Designing a minibinder against farnesyl diphosphate synthase

The target is a eukaryotic farnesyl diphosphate synthase: MAGETRPEALDLAQGICVQIGQYFQIQDDFLDCYGDPEVIGKVGTDIEDSKCCWIVCTALEVASDSQKEIIKSNYGQKDPAAVARVKAVYEELGMKGRFGAYEAESYERLSALISEQKLLPEGVFTNLLQKIYKRSK

The starting binder is: GDDDDDDDKIAVLLILIYIMLLIDISLDEIEEAIDEFDSENDVVRSLKSALKNKKSYRDLFQYVEKLLAERGQNDVKKKLKEGFVKMYRFFN

In silico complex, binder last:
Amino acid sequence: MAGETRPEALDLAQGICVQIGQYFQIQDDFLDCYGDPEVIGKVGTDIEDSKCCWIVCTALEVASDSQKEIIKSNYGQKDPAAVARVKAVYEELGMKGRFGAYEAESYERLSALISEQKLLPEGVFTNLLQKIYKRSK
Amino acid sequence: GDDDDDDDKIAVLLILIYIMLLIDISLDEIEEAIDEFDSENDVVRSLKSALKNKKSYRDLFQYVEKLLAERGQNDVKKKLKEGFVKMYRFFN
């Protein structure tokens, strides 16, 4: 059918835009911890800066009580040993694999939503999504 | 109707440009993305002019936010933030 009702079509396209932005923010948080400083152009400091970000919030959701205590005791400290303890908990929790799963799932979901929407040419969205996805590789 | 569809297209375009600005997509790439749109619409023409005149990222952010607010679409930044679990709760 030609034309969609305004609330549904706008909500779908707006949701795509918001989810692209959320994917970018989650990727940025992941790369701060796991990205090669030579590739991303800086050394990540989100742990030292006590940043409320995807990786620590996800870790706290899935961590055991003892792992939570390690994160709480060491987060937001400049001491490299404290940072290393937080990163060791992230490795125990498989945070790299968890991001990879989110990345794959969100890419599939966004691609499907983009193919469903009719307000803008799909290429506008897919070109942006591909640029963002390449950044994590 | 048909006029509402054009308004919806502009609203989504503004939201997309706002997201591109937030994630540091270059102004040249943003300009390329909107070149596919016919500039008979005054908002599209104004955005193309602003990009060609090399306004700062901050000026473009403020301009796009103003246009979004005029269309009732000013909660995009809040929705982006709501996608994260706030660590502060777990430490307090």

Every structure and outcome here comes from a computational prediction, and none has been confirmed by experiment.

Round 1. Binder loop residue F91 rests against target L60 and Y75. With the starting binder as the baseline, what does the substitution F91→D do?

Result: Predicted binding is about the same, so the baseline stays. D91 only grazes target L60, suggesting that the ring contributes little at this stage.

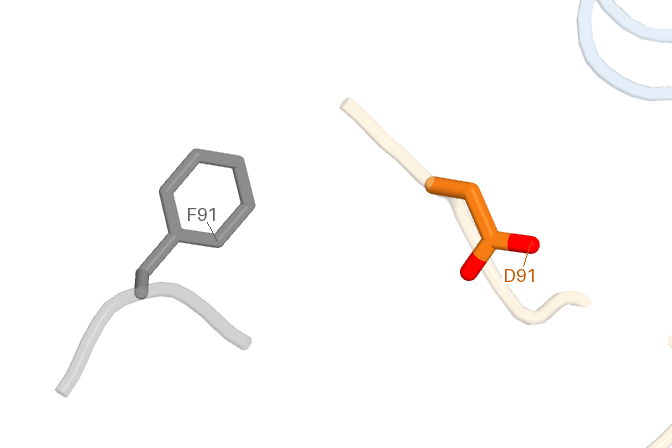
F91→D, old binder overlaid on the new pose, with the old side chain gray, the new orange and no target residue (otherwise blue) near enough to draw. These views use one predicted model apiece and draw its polar contacts as dashes; only those that persist from model to model count as bonds in the text.

Round 2. Binder M20 touches target L128, L80 touches target V18, and F90 meets target L60 and E61. What follows from M20→W, L80→T and F90→Y?

Result: The modelled interaction gets far weaker, and the set is dropped. The binder cannot be placed reliably, so contacts offer no explanation. Tryptophan may be too bulky at position 20, but it is not tested alone.

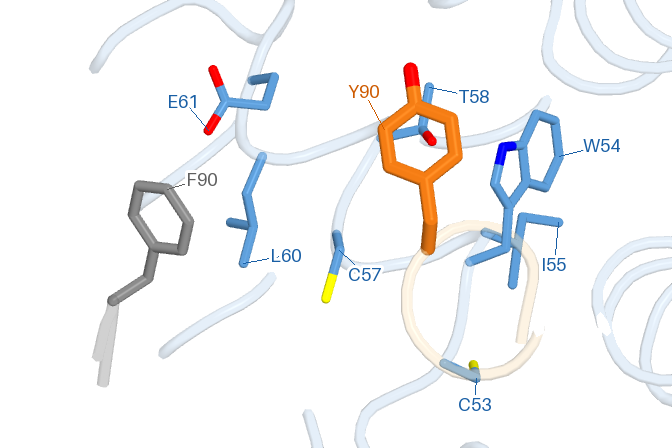
F90→Y, overlaid on the earlier pose, near target C57, L60 and E61.

Round 3. In the binder's first helix, I15 lies against target Q14 and C17. How does the polar substitution I15→Q fare?

Result: The variant is predicted to bind better and becomes the baseline. Q15 keeps those neighbours and hydrogen bonds to target Q14, while binder M87 gains contact with target W54. An amide probably suits the target's glutamine better than a hydrocarbon does.

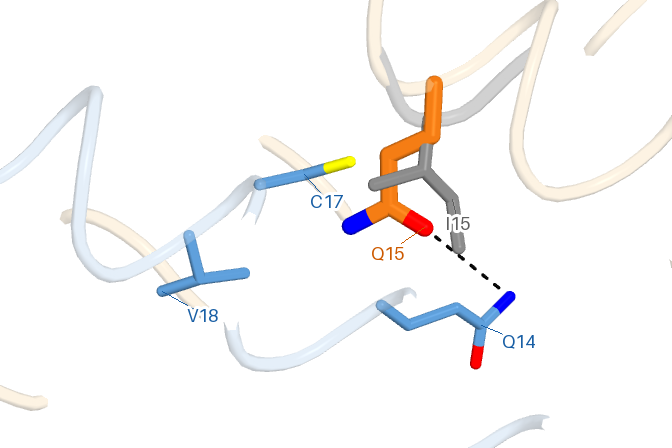
I15→Q beside target Q14, C17 and V18.

Round 4. In the same helix, D5 has no consistent partner, K9 touches target L119, and I19 touches target C17. What happens with D5→P, K9→I and I19→Y?

Result: Predicted binding is weaker, and the baseline holds. P5 makes a backbone hydrogen bond to target R6, I9 adds target L120, and Y19 adds target L128. However, binder D8 stops nestling against target R6 and L119, and Q15 fits less closely against target Q14. The helix may shift at the expense of existing contacts.

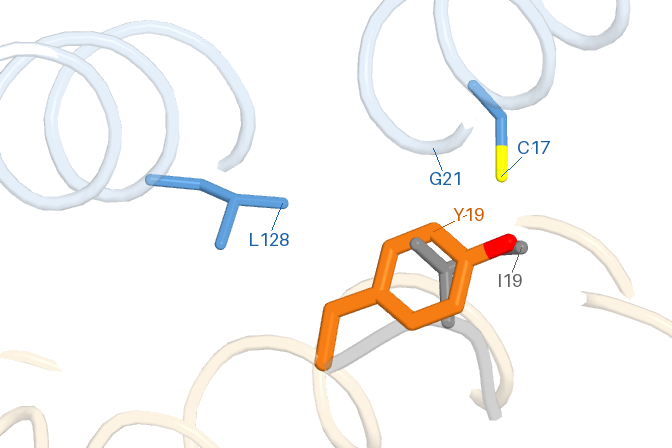
I19→Y with target C17, G21 and L128.

Round 5. Binder loop residue G83 just brushes target Q22. What does adding a side chain through G83→L do?

Result: The design is predicted to bind worse, so glycine stays. L83 settles against target Q22, but binder E29 loses its salt bridge to target K131. Glycine may allow a loop shape that helps seat the rest of the binder.

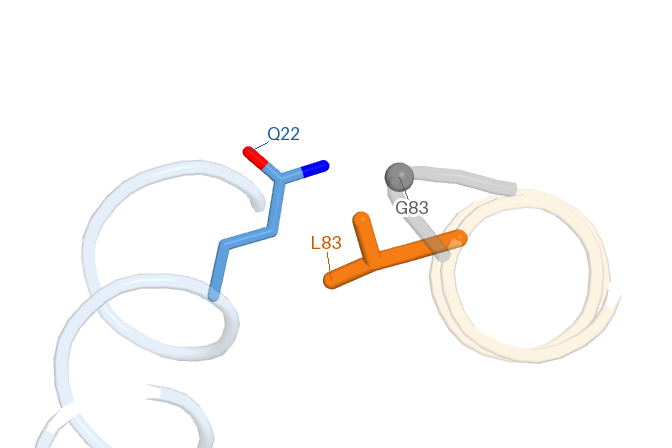
G83→L next to target Q22.

Round 6. Further along that loop, F84 touches target Q25 and I26, and M87 touches target C53, W54 and C57. What comes of F84→W with M87→Q?

Result: The modelled interaction gets stronger, and both substitutions are kept. W84 spans target I26, C52, C53 and W54, while Q87 only skims target E61. The larger ring plausibly takes over part of the surface that methionine covered, although the two effects cannot be separated.

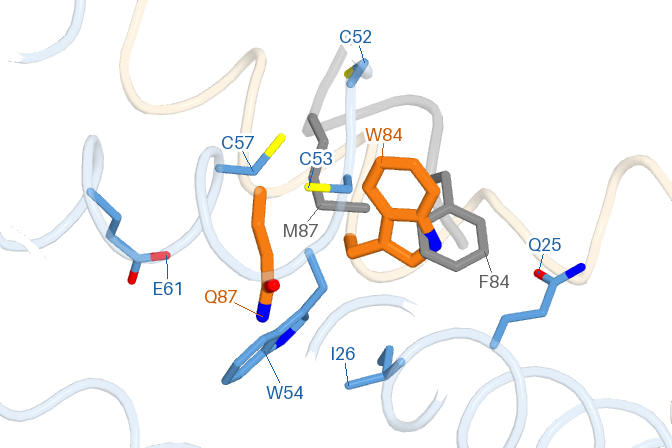
F84→W and M87→Q with target I26, C52, C53, W54 and E61.

Round 7. Binder K9 lies along target L119 and L120, and loop residue I25 along target L128 and K131. How do K9→R and I25→F compare with the baseline?

Result: Predicted binding is weaker, and the pair is set aside. Both residues keep their partners, and R9 adds a hydrogen bond to the backbone of target L119. The contacts do not explain the decline.

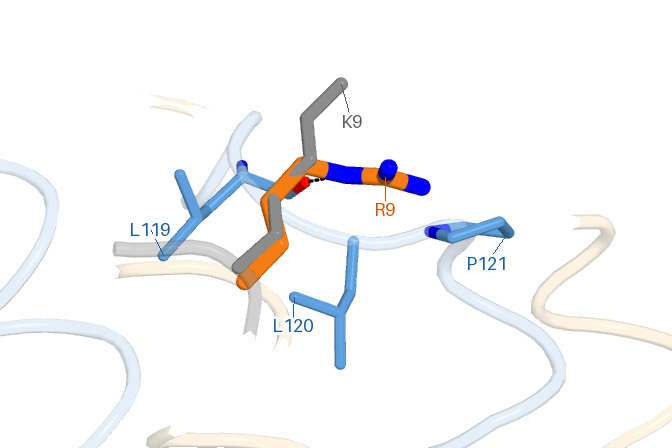
K9→R near target L119, L120 and P121.

Round 8. Binder L13 has no regular partner. In the second helix, E36 grazes target P121 and V124, and F37 rests on target L120. What do L13→F, E36→I and F37→L do?

Result: This design is predicted to bind better and is the new baseline. F13 covers target L120 as L37 recedes, I36 meets target G123 and V124, and binder E32 hydrogen bonds to target N127. Moving the ring and removing a charge may together suit this nonpolar patch.

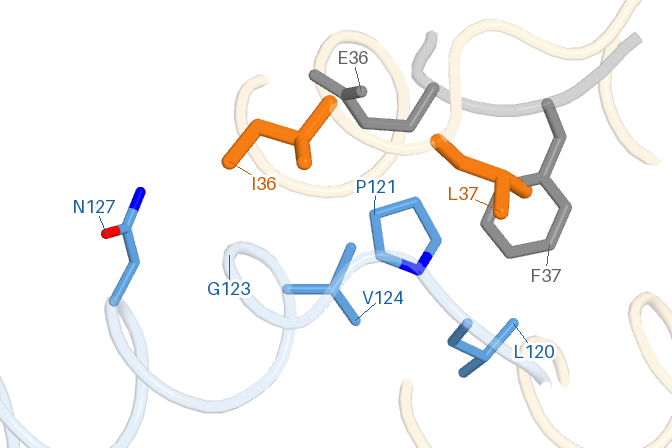
E36→I and F37→L facing target L120, P121, G123 and V124.

Round 9. Binder Q15 hydrogen bonds to target Q14, I23 touches target F24, and F91 now sits among target C52, V56 and Y75. What is the effect of Q15→A, I23→V and F91→Y?

Result: The modelled interaction gets weaker, and nothing carries forward. V23 adds target I132, but A15 cannot make the side-chain hydrogen bond, and Y91 leaves the site that phenylalanine occupied. Either loss could contribute.

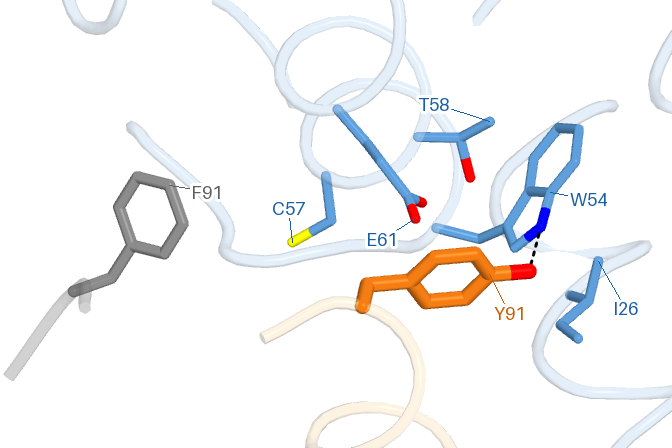
F91→Y, old binder overlaid on the new pose, near target W54, C57 and E61.

Round 10. Binder I19 contacts target C17, L37 brushes target L120, P121 and V124, and L80 in the fifth helix covers target G21. What about I19→K, L37→I and L80→F?

Result: Predicted binding is far weaker, so the baseline stands. No dependable arrangement emerges from which to read contacts. A lysine facing nonpolar surface, or a ring crowding the target helix, is a possible cause.

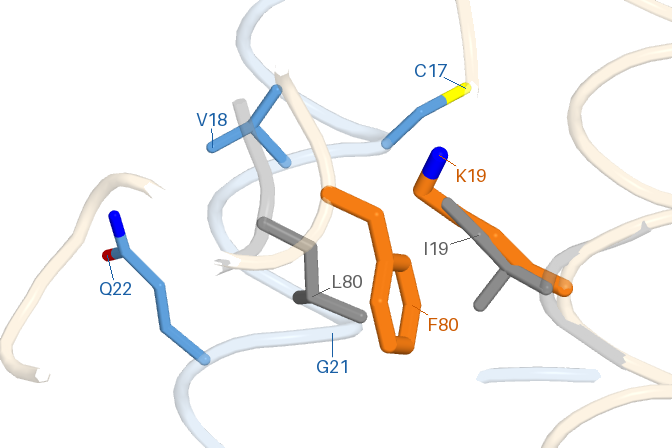
I19→K and L80→F with target C17, V18, G21 and Q22.

Round 11. Along the binder's first helix, D4 touches target R6, V12 touches target A13, L119 and L120, and I19 touches target C17. Where do D4→E, V12→I and I19→E lead?

Result: The modelled interaction is essentially unchanged, and the baseline is retained. E4 loosens from target R6, I12 gains target L10 and Q14 but leaves L120, and E19 hydrogen bonds to the backbone of target G21. Contacts lost by binder F90 and F91 may offset any gains.

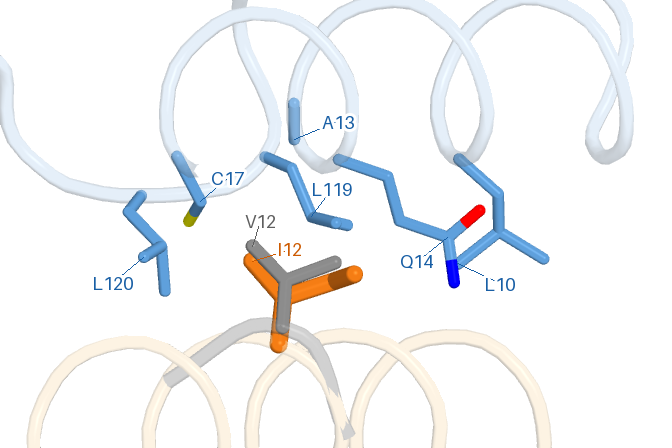
V12→I among target L10, A13, Q14, L119 and L120.

Round 12. Binder L16 sits against target C17, V124 and F125, I36 against target G123 and V124, and F90 against target L60. How do L16→K, I36→L and F90→V fare?

Result: The variant is predicted to bind far worse and is discarded. K16 hydrogen bonds to the backbone of target V124 but leaves C17 and F125. Binder L36 disengages, and V90 scarcely reaches target L60. Burying a charge in a greasy patch is a likely cost, alongside the lost packing.

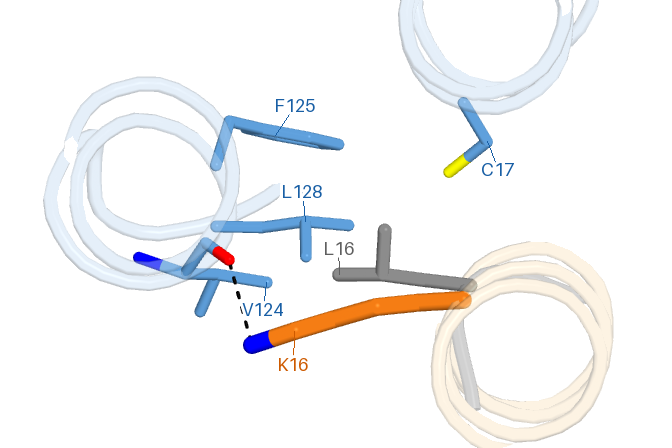
L16→K with target C17, V124, F125 and L128.

Round 13. Binder L16 again starts against target C17, V124 and F125, I25 touches target L128, and S46 in the third helix has no lasting contact. What do L16→A, I25→F and S46→E bring?

Result: Predicted binding is stronger, and all three enter the baseline. A16 makes only light contact, F25 spreads over target N127, L128 and K131, and E46 stays unengaged. Binder I19, M20 and I23 gain target L128, V124 and I132 respectively. Alanine may let the helix settle toward that surface, though its share is unknown.

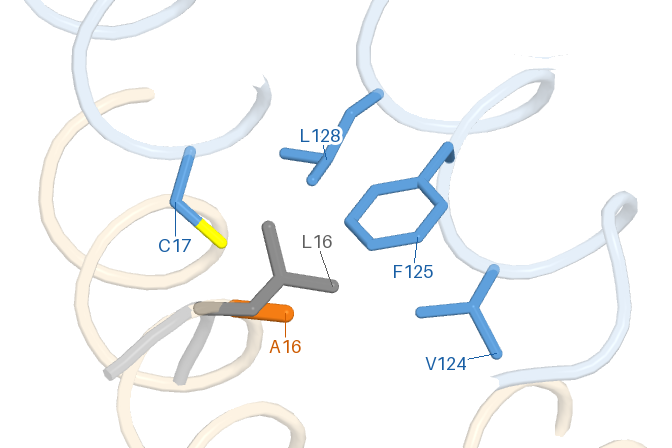
L16→A with target C17, V124, F125 and L128.

Round 14. Binder L22, D75 and Q87 make glancing contact with target F24, Q14 and E61 respectively. What changes with L22→I, D75→E and Q87→L?

Result: The modelled interaction gets weaker, leaving the baseline in place. I22 and E75 press closer to their partners, but L87 finds none, and binder M20 and F91 lose target V124 and C52 respectively. Those losses may outweigh the new packing.

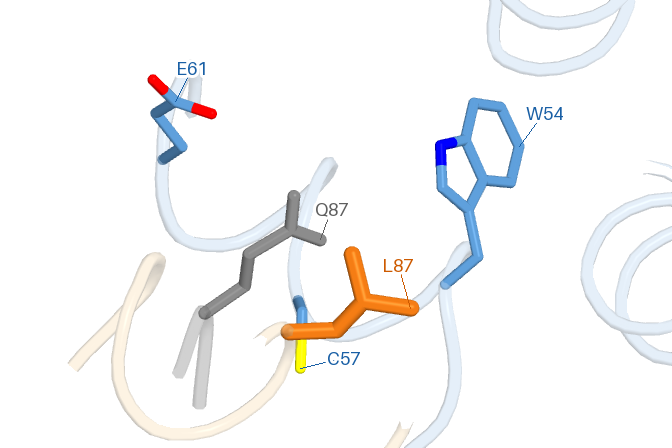
Q87→L near target W54, C57 and E61.

Round 15. Binder D7, early in the first helix, makes no persistent contact with the target. Does D7→E matter?

Result: Predicted binding stays level, and D7 remains. E7 also lacks a partner and carries the same charge, which probably leaves the interface undisturbed.

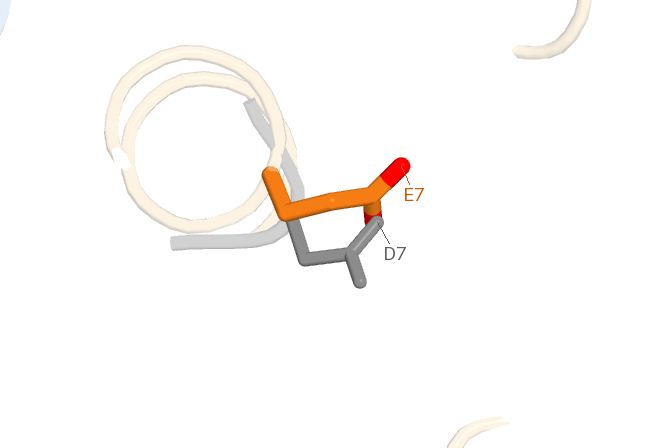
D7→E, with no target residue close enough to draw.

Round 16. Binder K9 touches target L119 and L120, M20 touches target V124 and L128, and W84 now rests on target C53. What follows from K9→R, M20→A and W84→H?

Result: The design is predicted to bind better and takes over as the baseline. H84 lies against target Q22 and I26 and hydrogen bonds to target Q25 and D29. R9 bonds to the backbone of target L119, and A20 only skims target L128. Histidine's small polar ring seems suited to its polar neighbours, but no substitution here is isolated.

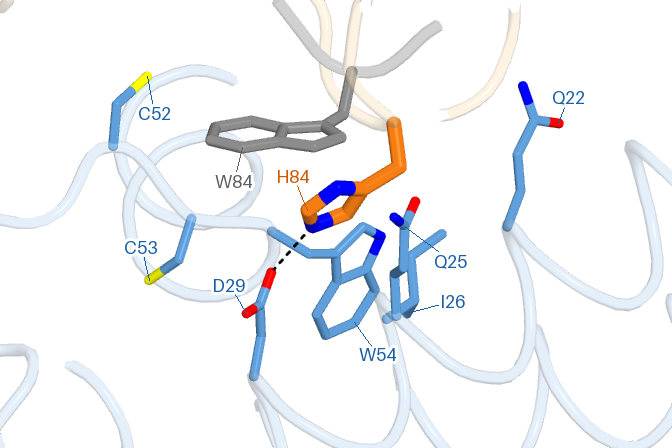
W84→H among target Q22, Q25, I26, D29 and C53.

Round 17. Binder F13 covers target L120 and V124. In the binder's terminal loop, V85 touches target C52, C53, W54 and C57, and Y88 touches target C57 and L60. What do F13→L, V85→I and Y88→N do?

Result: Predicted binding is weaker, and the set is not adopted. L13 hardly reaches target L120, I85 loses target W54 and C57, and N88 loses target L60. Reduced coverage of nonpolar surface is the likely reason.

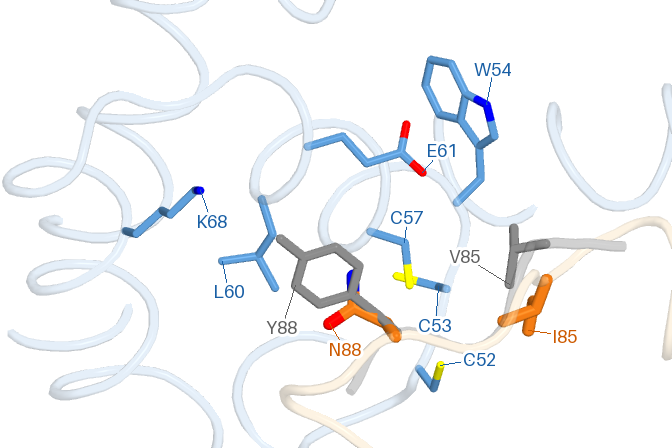
V85→I and Y88→N with target C52, C53, W54, C57 and L60.

Round 18. Binder F13 still covers target L120 and V124, I23 meets target F24, L128, K131 and I132, and V76 in the fifth helix meets target Q14, C17 and V18. How about F13→L, I23→M and V76→L?

Result: The variant is predicted to bind worse, so the baseline continues. M23 keeps the same partners, but L13 and L76 retain only faint contact, and binder Q15 loses its hydrogen bond to target Q14. F13→L and that lost bond also appear in round 17, which suggests, without proving, that the ring helps position the helix.

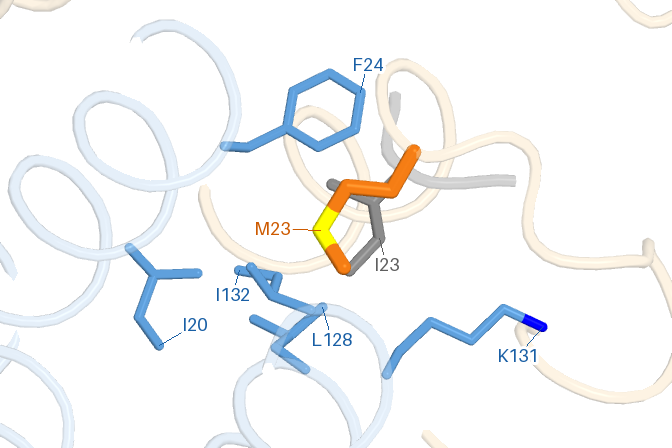
I23→M among target F24, L128, K131 and I132.

Round 19. Binder E29 forms a salt bridge with target K131, K86 brushes target C57, and F91 nestles among target C52, V56, C57 and Y75. What comes of E29→R, K86→I and F91→M?

Result: The modelled interaction gets weaker, and the substitutions are dropped. R29 and I86 merely graze target N127 and C52 respectively, M91 has no stable partner, and binder H84 loses its hydrogen bond to target D29. The charge reversal and a loosened terminal loop could both contribute.

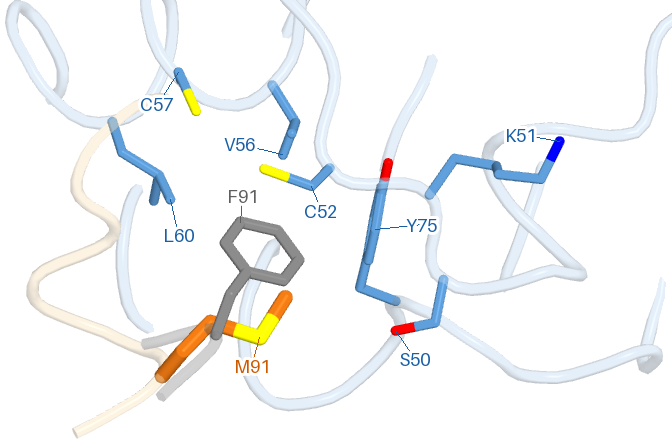
F91→M near target C52, V56, C57 and Y75.

The best design is the baseline from round 16, which has a confidently modelled interface and is predicted to bind far better than the start: GDDDDDDDRIAVFLQAIYIALLIDFSLDEIEEAIDILDSENDVVRELKSALKNKKSYRDLFQYVEKLLAERGQNDVKKKLKEGHVKQYRFFN

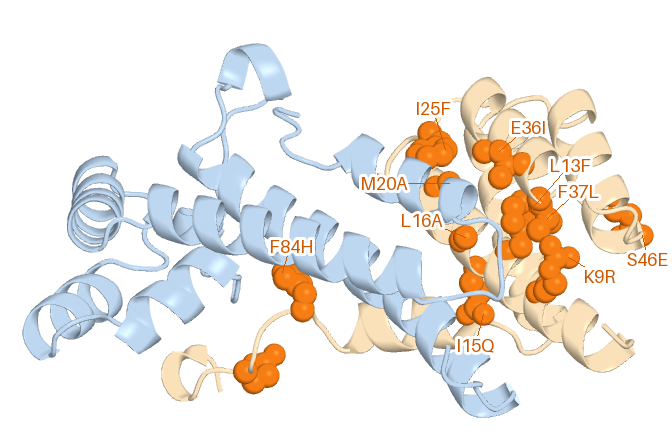
The final complex, target pale blue and binder pale orange, with side chains that differ from the start as orange spheres.

The predictions favor a binder that covers the target's nonpolar surface with V12 and an aromatic F13 near target L120, and with I19, I23 and F25 around target L128. Binder V76 and L80 supply aliphatic packing near target V18, while V85 and the rings of Y88, F90 and F91 cover the region of target C52, C57, L60 and Y75.

They also favor polar groups with matching partners: binder Q15 with target Q14, H84 with target Q25 and D29, and acidic D8 and E29 with target R6 and K131. Only Q15 shows its benefit in isolation. Context matters too, since R9 and F25 weaken predicted binding as a pair in round 7, yet both end up in the best design.

Alanine is accommodated at binder positions 16 and 20. The predictions argue against leucine at 83 and, less directly because other substitutions came along, against lysine at 16 or 19, tryptophan at 20, threonine or phenylalanine at 80, arginine at 29, and removing the ring at 13.